A binder for the phage gp6-like head-tail connector protein from Lacticaseibacillus saniviri faced a mixed chemical problem. The largely helical site interspersed leucines and aromatic rings with acidic, basic and amide side chains, so covering its nonpolar patches also meant accommodating their polar neighbours. All structures here were modelled, and every effect on binding is a prediction drawn from them rather than a measurement.

Target sequence: MHITHSGEDEYLQDLLDQAQKAVGEITGDTVEGETLPPEFQELIFERARYAYNDQLEFFNENFRDALLSRALQNYKPGGDTDE

The starting design, a 94-residue minibinder: MARRRRLRRSLRRFRRIRDRRPPVVEPDPELDRAEARVLRRIRRIYPRIRRRGLEPEFRRRLREINRESGGSSRAFIEALSALVSVLERFLGVN

The two are predicted to dock like this:
């Protein structure tokens, strides 16, 4: 990968932003205040690491238990869903 | 400014770990199906869990079985299914 210093920062931040969005959609975690829940932040970093290493397709399987545990901790039924 | 400061701290920490090649676990369609089944069961019983005031107990037990499963998704899903079975019996759901 050939990226300038400022370009690399932007690339890495994009990976982290994508990870935050994708993980948050799975777990239901949100940002409240200035800090993230530690378990949410670790999942964000791990997803970004898998993406950086071109192994993103393995992330969900390797972290299934952590993702599911967070999702159930944040479970807020009230939507009109069939499942 | 606050956004930039948060970005720099996150990037610094991320840079330290990004190059470590992560462990690879192959997809398991059977676990996908087992997960889907247990989630449907949870959605079905959750209104009763909430009505009985059992949410704190359910969440506490979730943390326990996650810890006891030691990073094994299969063990976690099996323990979760067992917990749900106990709750289904207690709540009178068939």
């Amino acid at each position: 990968m050939h990226i300038t210093h400022s370009g690399e920062d932007e690339y890495l931040q994009d990976l982290l932003d994508q990870a935050q969005k994708a993980v948050g959609e799975i777990t239901g975690d949100t940002v409240e205040g200035e800090t993230l829940p530690p378990e949410f932040q670790e999942l964000i970093f791990e997803r970004a690491r898998y993406a950086y290493n071109d192994q993103l397709e393995f992330f969900n399987e390797n972290f299934r238990d952590a993702l599911l545990s967070r999702a159930l901790q944040n479970y807020k039924p009230g939507g009109d869903t069939d499942e | 400014m606050a956004r930039r400061r948060r970005l720099r701290r996150s990037l610094r920490r991320f840079r330290r770990i990004r190059d470590r090649r992560p462990p690879v676990v192959e997809p398991d369609p059977e676990l996908d199906r087992a997960e889907a089944r247990v989630l449907r069961r949870i959605r079905r019983i959750y209104p009763r869990i909430r009505r009985r005031g059992l949410e704190p107990e359910f969440r506490r037990r979730l943390r326990e079985i996650n810890r006891e499963s030691g990073g094994s998704s299969r063990a976690f899903i099996e323990a979760l299914s067992a917990l749900v079975s106990v709750l289904e019996r207690f709540l009178g759901v068939n």

The binder met the target through four helices and a long loop joining the first two. Each variant was built from, and compared with, the incumbent, meaning the leading design at that point.

The P22L, P23R variant was predicted to leave the binder better able to bind the target. In the binder's loop, L22 kept the proline's contacts with target Y50, N53 and Q55 and also reached R49. Binder R23 preserved the backbone hydrogen bond to target Y50 and added hydrogen bonds with N62. Elsewhere, binder R6 lost touch with target E34, and binder D19 lost its hydrogen bond to target Y52. A larger nonpolar side chain and the backbone NH that proline lacks plausibly outweighed those losses, though neither mutation was tested alone. This variant became the incumbent.

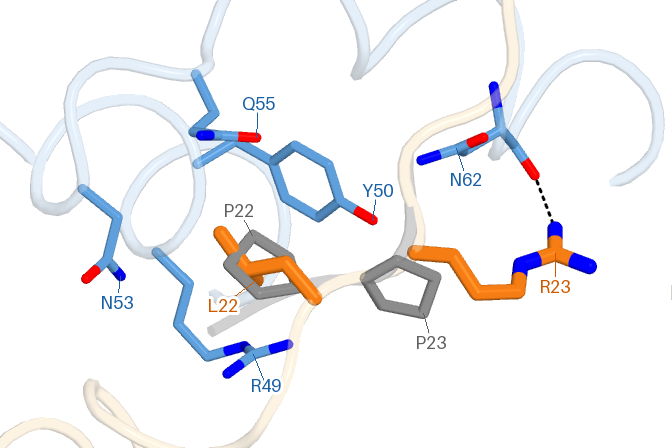
P22L and P23R beside target R49, Y50, N53, Q55 and N62, with old side chains in gray, new ones in orange and target residues in blue. In every panel, a dashed line is a polar contact in that particular model; the text follows the consensus of the predictions, so the two can differ.

Within the binder, L7T, R15F and R63N together sharply decreased predicted affinity, and no reliable complex emerged. In the first helix, L7 had rested against target Q13, while R15 had covered target L12 and formed salt bridges with E8 and D9. Binder R63, in the third helix, had hydrogen-bonded to target Q73. Phenylalanine cannot balance an acidic pair, which may have mattered, but the other mutations shared the suspicion. The incumbent stayed.

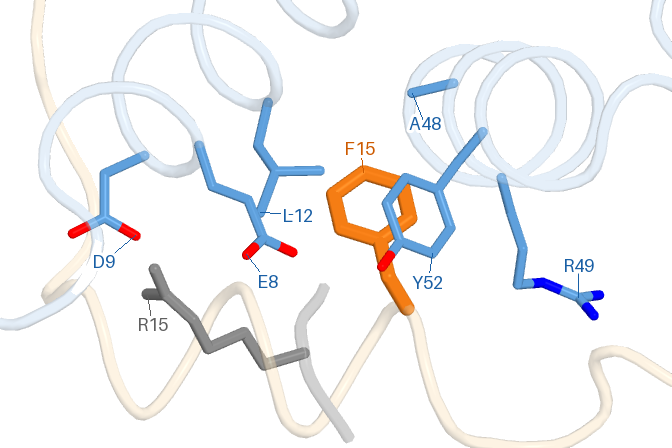
R15F with target E8, D9, L12 and Y52.

Predicted affinity class for R23P with V24E: severely compromised, with the binding geometry unresolved. Restoring proline removed the loop side chain and backbone NH available to bond with target N62, while glutamate put a charge where binder V24 had lain against target F58. The starting design had bound in the model with P23, so a poor match between carboxylate and aromatic ring was a plausible contributor. The pair was dropped.

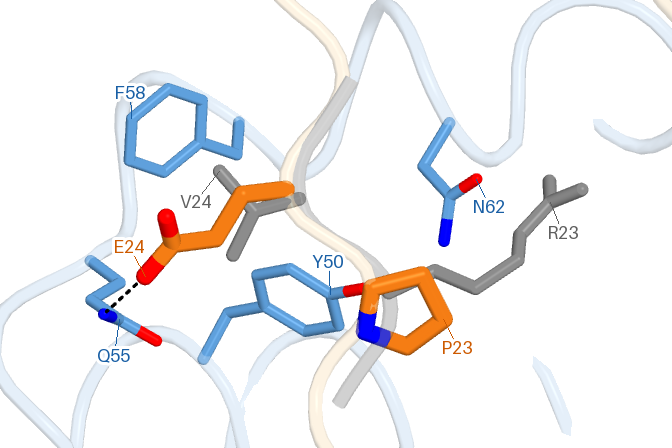
R23P and V24E with target Y50, Q55, F58 and N62.

Under R6Y, D32G and R59S, predicted affinity went down steeply, and the binder could not be placed with certainty. Binder R6 had only grazed target L36. Binder D32, in the second helix, had paired with target R64 despite lying near the like-charged E61, and binder R59, in the third, had hydrogen-bonded to the backbone of target Q73 and Y75. Shortening both could have broken these links, and glycine may also have loosened its helix. None was kept.

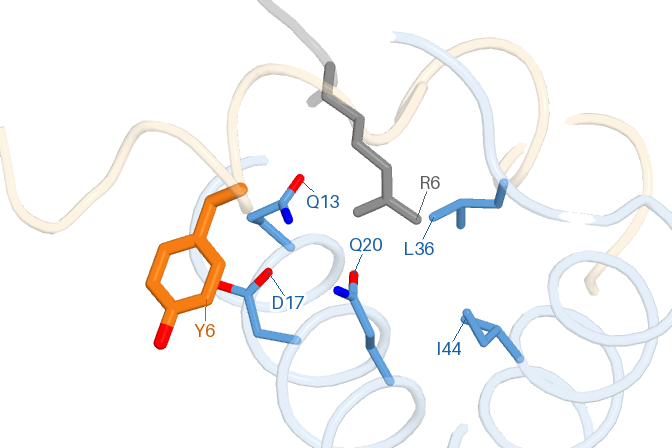
R6Y, overlaid on the earlier design's pose, with target Q13, D17, Q20, L36 and I44.

Note: F14H, R15K and Y46L were expected to weaken the complex greatly, and they gave no trustworthy arrangement. Binder F14 had nestled among target L12, L16, F45, A48 and R49, a largely nonpolar pocket likely to suit histidine less well. Lysine kept the charge of binder R15 but lacked its broad hydrogen-bonding head. Leucine removed the ring that binder Y46 had laid against target Y75 and P77. The effects could not be separated, and the incumbent stood.

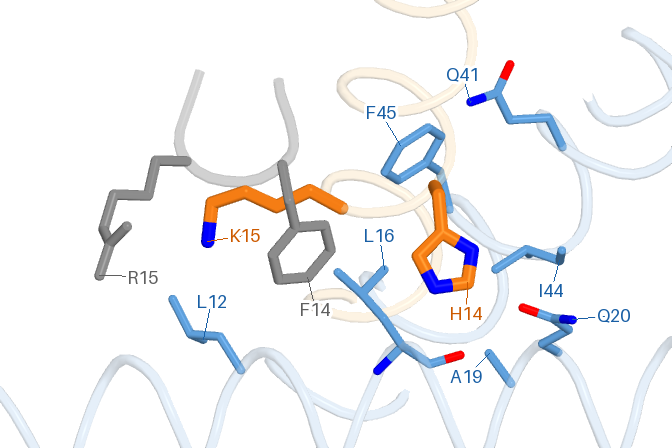
F14H and R15K, overlaid on the earlier design's pose, with target L12, L16, Q41 and F45.

The R13L, R15Y, E35Y variant was predicted to be far less able to bind, with no dependable docking. Binder R13 had leaned on target F45. The other mutations removed charges that had formed salt bridges, from binder R15 to target E8 and D9 and from binder E35 to target R64. Lost charge pairing was one possible cause, although the lysine variant had fared badly with the charge at position 15 intact. The set was discarded.

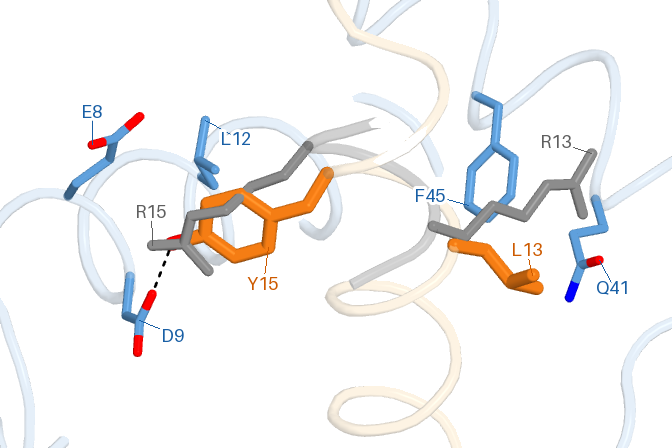
R15Y and R13L with target E8, D9, L12, Q41 and F45.

Within the binder, L22I with I77V greatly decreased modelled affinity and left the complex ill-defined. Loop residue L22 had fitted against target R49, Y50, N53 and Q55, whereas I77, in the fourth helix, had only skimmed target R64 and L68. Isoleucine branches closer to the backbone than leucine and might have fitted poorly, or valine might have disturbed the binder's own core. The contacts did not explain so large an effect from such mild mutations, and neither was retained.

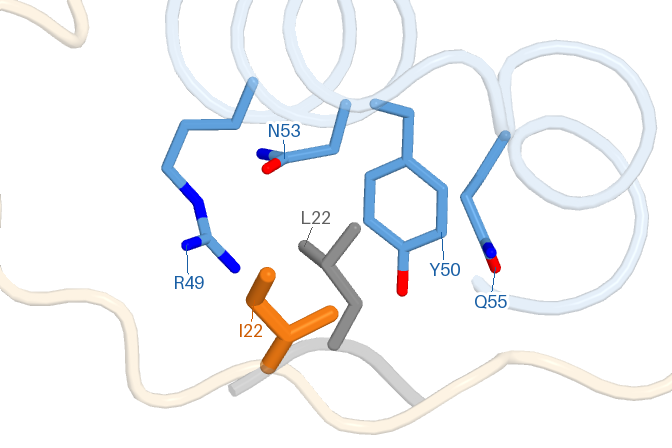
L22I, overlaid on the earlier design's pose, with target R49, Y50, N53 and Q55.

Predicted affinity class for D19V: severely compromised, without a credible bound structure. Binder D19, just past the first helix, had made only glancing contact with target Y52 and N53, so lost contacts could not account for the result. Aspartate often supports the turn out of a helix, and a branched, nonpolar valine may have misdirected the loop. D19 remained.

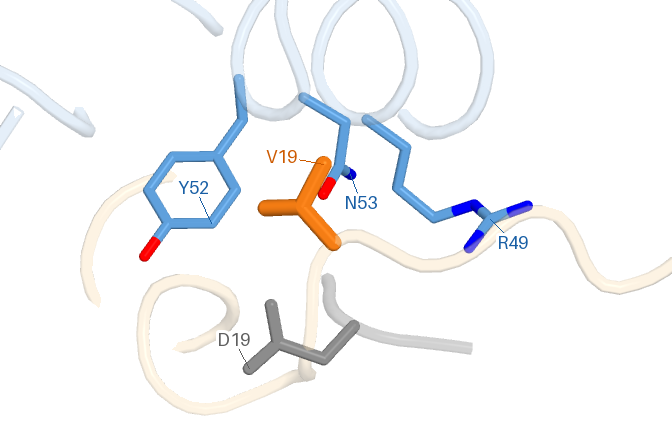
D19V, overlaid on the earlier design's pose, with target R49, Y52 and N53.

Under L11P, predicted affinity fell a long way, and the model settled on no convincing placement. Binder L11 had sat against target D9 and L12 from the middle of the first helix. Proline offers less nonpolar reach and cannot donate the helical backbone hydrogen bond, so it probably also distorted the segment carrying binder F14, R15 and R18. The leucine stayed.

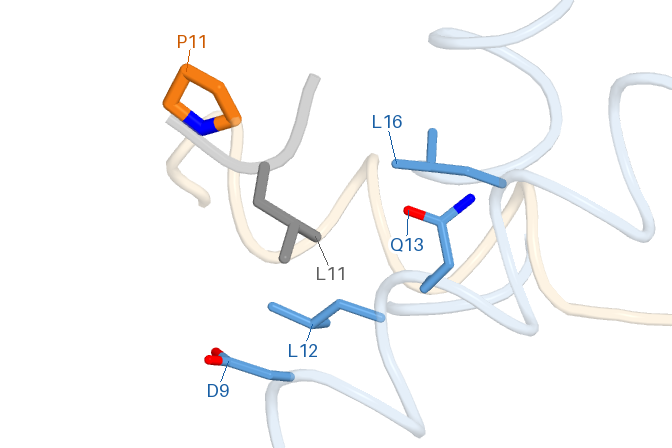
L11P, overlaid on the earlier design's pose, with target D9, L12, Q13 and L16.

Note: R18N, L62Q and F76D were expected to weaken the complex drastically, and its structure became uncertain. Binder R18 had formed a salt bridge with target E8 and lain along Y52. In the binder's third and fourth helices, L62 had touched target L72, and F76 had covered target D65, L68 and S69. Polar replacements probably suited those target leucines poorly, and D76 would have faced the like-charged D65. No single cause was isolated, and the variant was set aside.

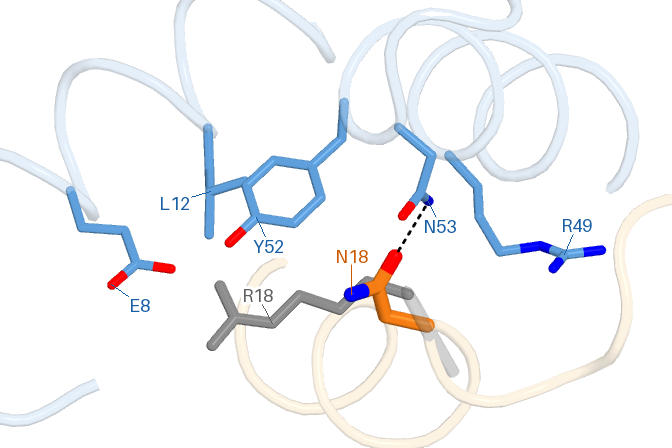
R18N with target E8, L12, R49, Y52 and N53.

The V25T, R59T variant was predicted to leave the binder much less able to bind, with its position in doubt. Loop residue V25 had contacted target E61 and N62, its backbone bonding to the latter. Threonine kept the shape but exchanged a methyl for a hydroxyl. At binder position 59, threonine, like serine before it, was probably too short to reproduce arginine's bonds to the backbone of target Q73 and Y75, though neither was tried alone. The incumbent was unchanged.

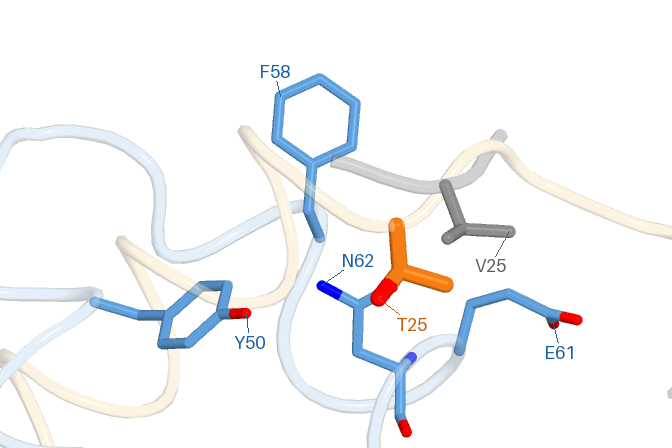
V25T, overlaid on the earlier design's pose, with target Y50, F58, E61 and N62.

Within the binder, R21P increased predicted affinity for the target. Arginine and proline alike merely brushed target R49 from the loop, and the new contact lay farther along, between the backbone of binder L31 and target R64. Local contacts therefore explained little. Proline may have stiffened the loop in a useful shape, or helped by removing a positive charge near R49. This variant became the incumbent.

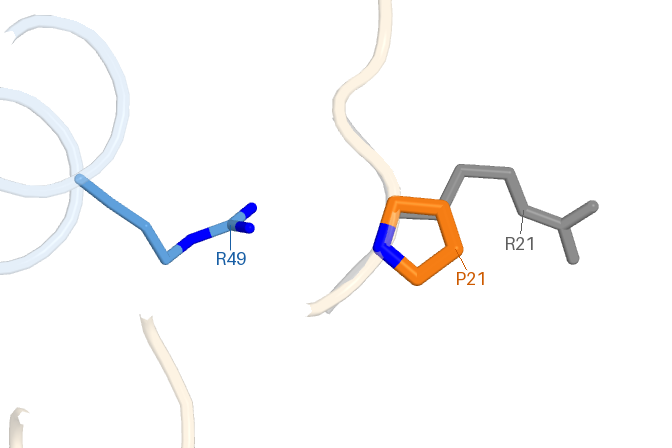
R21P with target R49.

Predicted affinity class for M1Q: essentially unaltered. Neither methionine nor glutamine made lasting contact with the target from the binder's N-terminus, consistent with a position outside the interface. The incumbent kept M1.

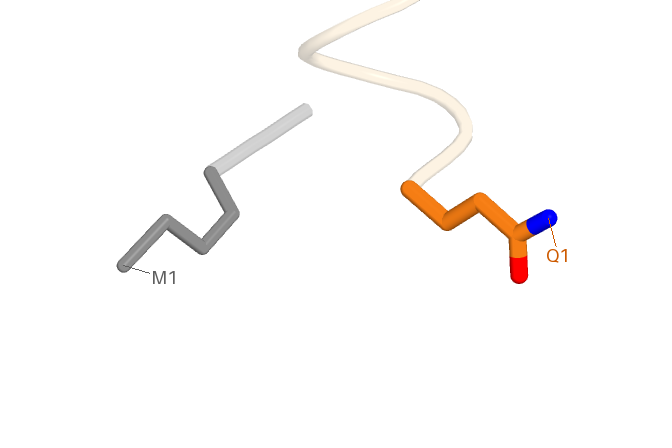
M1Q, with the old binder overlaid on the new pose and no target residue near enough to draw.

Under R18A, predicted affinity went down. At the end of the binder's first helix, alanine still touched target Y52 and kept the backbone hydrogen bond to N53, but the salt bridge to E8 was gone. Binder R13 also lost its salt bridge with target E42, while the backbone of binder P21 gained a bond to target R49. This lone mutation suggested that arginine's long, charged side chain contributed beyond what the backbone supplied. R18 was retained.

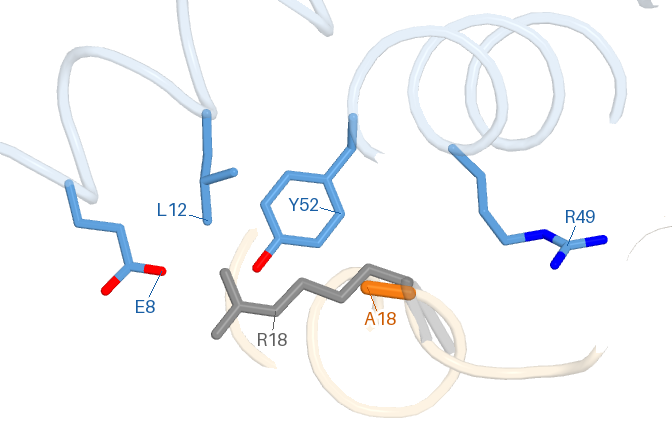
R18A with target E8, L12, R49 and Y52.

Note: R3Q, F14V and D32P were expected to weaken the complex severely, and no reliable binding mode was found. Binder R3 had made no persistent contact. Valine was probably too small for the pocket that binder F14 had filled between target L12, L16 and F45. Proline removed the salt bridge from binder D32 to target R64 and may have strained the second helix. Either could have dominated, and all were dropped.

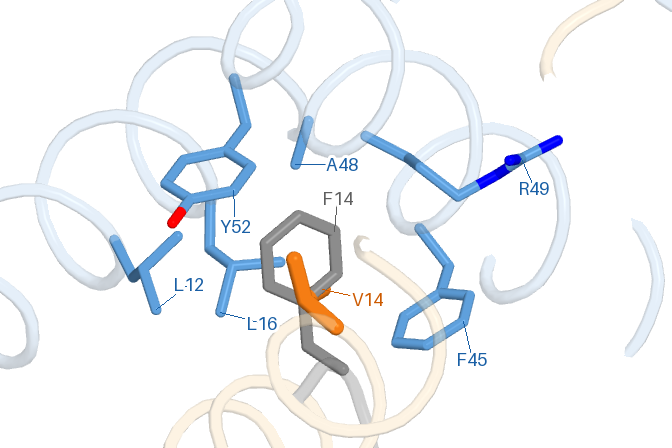
F14V with target L12, L16, F45, A48, R49 and Y52.

The I17L, D32G variant was predicted to be far less able to bind, although a complex could still be modelled. In the binder's first helix, L17 kept the isoleucine's contact with target F45 but lost R49. Binder G32 escaped the nearby charge of target E61 but gave up the salt bridge to R64. Binder F14 also lost contact with target L12, L31 with target R64, and N66 with target S69. New contacts from binder S10, P21 and E35 to target Q41, R49 and R64, respectively, apparently did not compensate. The interface seemed to have shifted in several places, and neither mutation was carried forward.

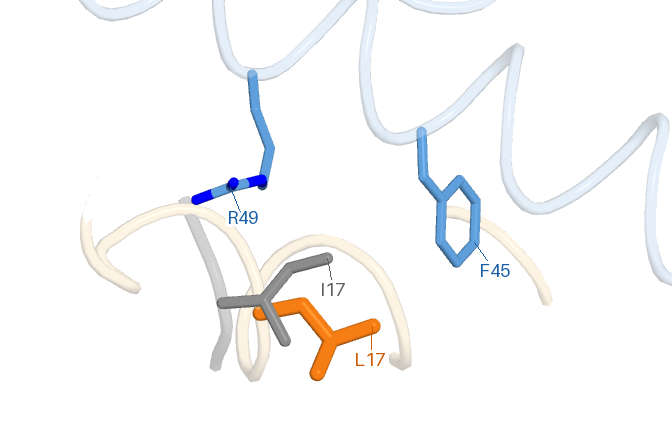
I17L with target F45 and R49.

Within the binder, V24L, E26P and R50Y together increased predicted affinity. Loop residue L24 kept valine's contact with target F58 and extended to Q55. Binder P26, like the glutamate before it, only grazed target F58 and E61, but it may have stiffened the loop and relieved repulsion from E61. The new tyrosine in the second helix met target P77, as arginine had. Backbone hydrogen bonds formed from binder P21 to target R49 and from V25 to target N62, while binder S10 and V25 lost contact with target F45 and E61, respectively. Credit could not be divided, and the whole set entered the incumbent.

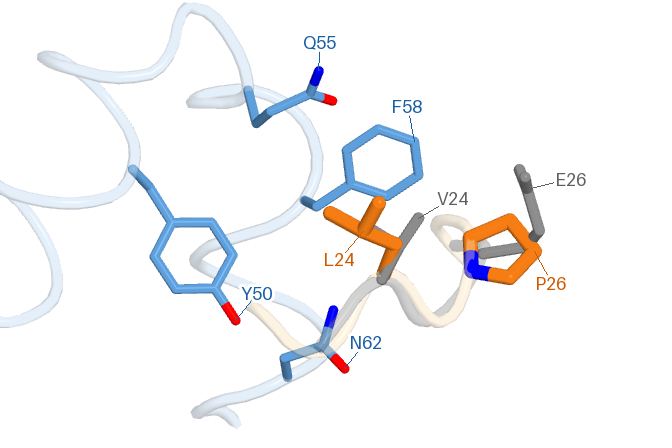
V24L and E26P with target Y50, Q55, F58 and N62.

That variant was the best overall. It carried R21P, P22L, P23R, V24L, E26P and R50Y, had a confidently modelled interface, and was predicted to bind far better than the starting design.

Final sequence: MARRRRLRRSLRRFRRIRDRPLRLVPPDPELDRAEARVLRRIRRIYPRIYRRGLEPEFRRRLREINRESGGSSRAFIEALSALVSVLERFLGVN

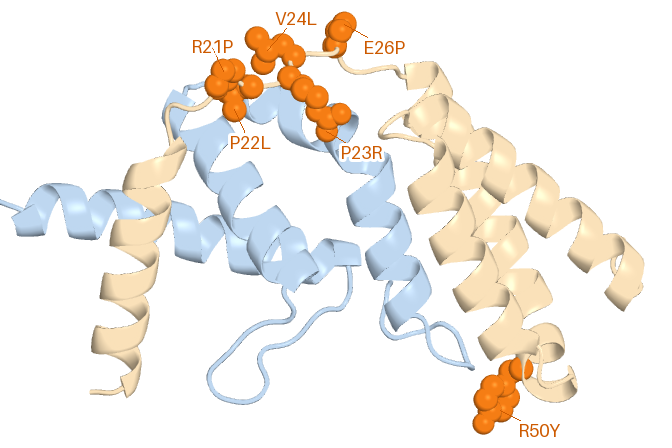
The final complex, with the target in pale blue, the binder in pale orange and side chains that differ from the start as orange spheres.

The predictions favored a binder with an intact first helix, presenting L11 to target L12, a large aromatic at 14 to the pocket around target L16 and F45, and isoleucine at 17 to target F45 and R49. Beside these, arginines at 15 and 18 answered target E8 and D9. Farther along, they favored acidic residues at binder 32 and 35 facing target R64, nonpolar L39, I42, L62, F76 and L80 over target L68 and L72, Y46 against target Y75 and P77, and arginine at 59 near target Q73. Many of these preferences rested on modelled contacts and grouped mutations, so they remained tentative.

Every predicted gain involved the binder's loop. The favored version had prolines at 21 and 26, where direct contact was light, leucines at 22 and 24 against target Y50, Q55 and F58, and R23 and V25 hydrogen-bonding with target N62. The clearest things to avoid were proline at 11, valine at 19 and trimming R18 to alanine, each unfavorable on its own. Less directly, the predictions argued against shrinking F14, breaking the salt bridges to target R64, and placing acidic side chains against target F58 or D65.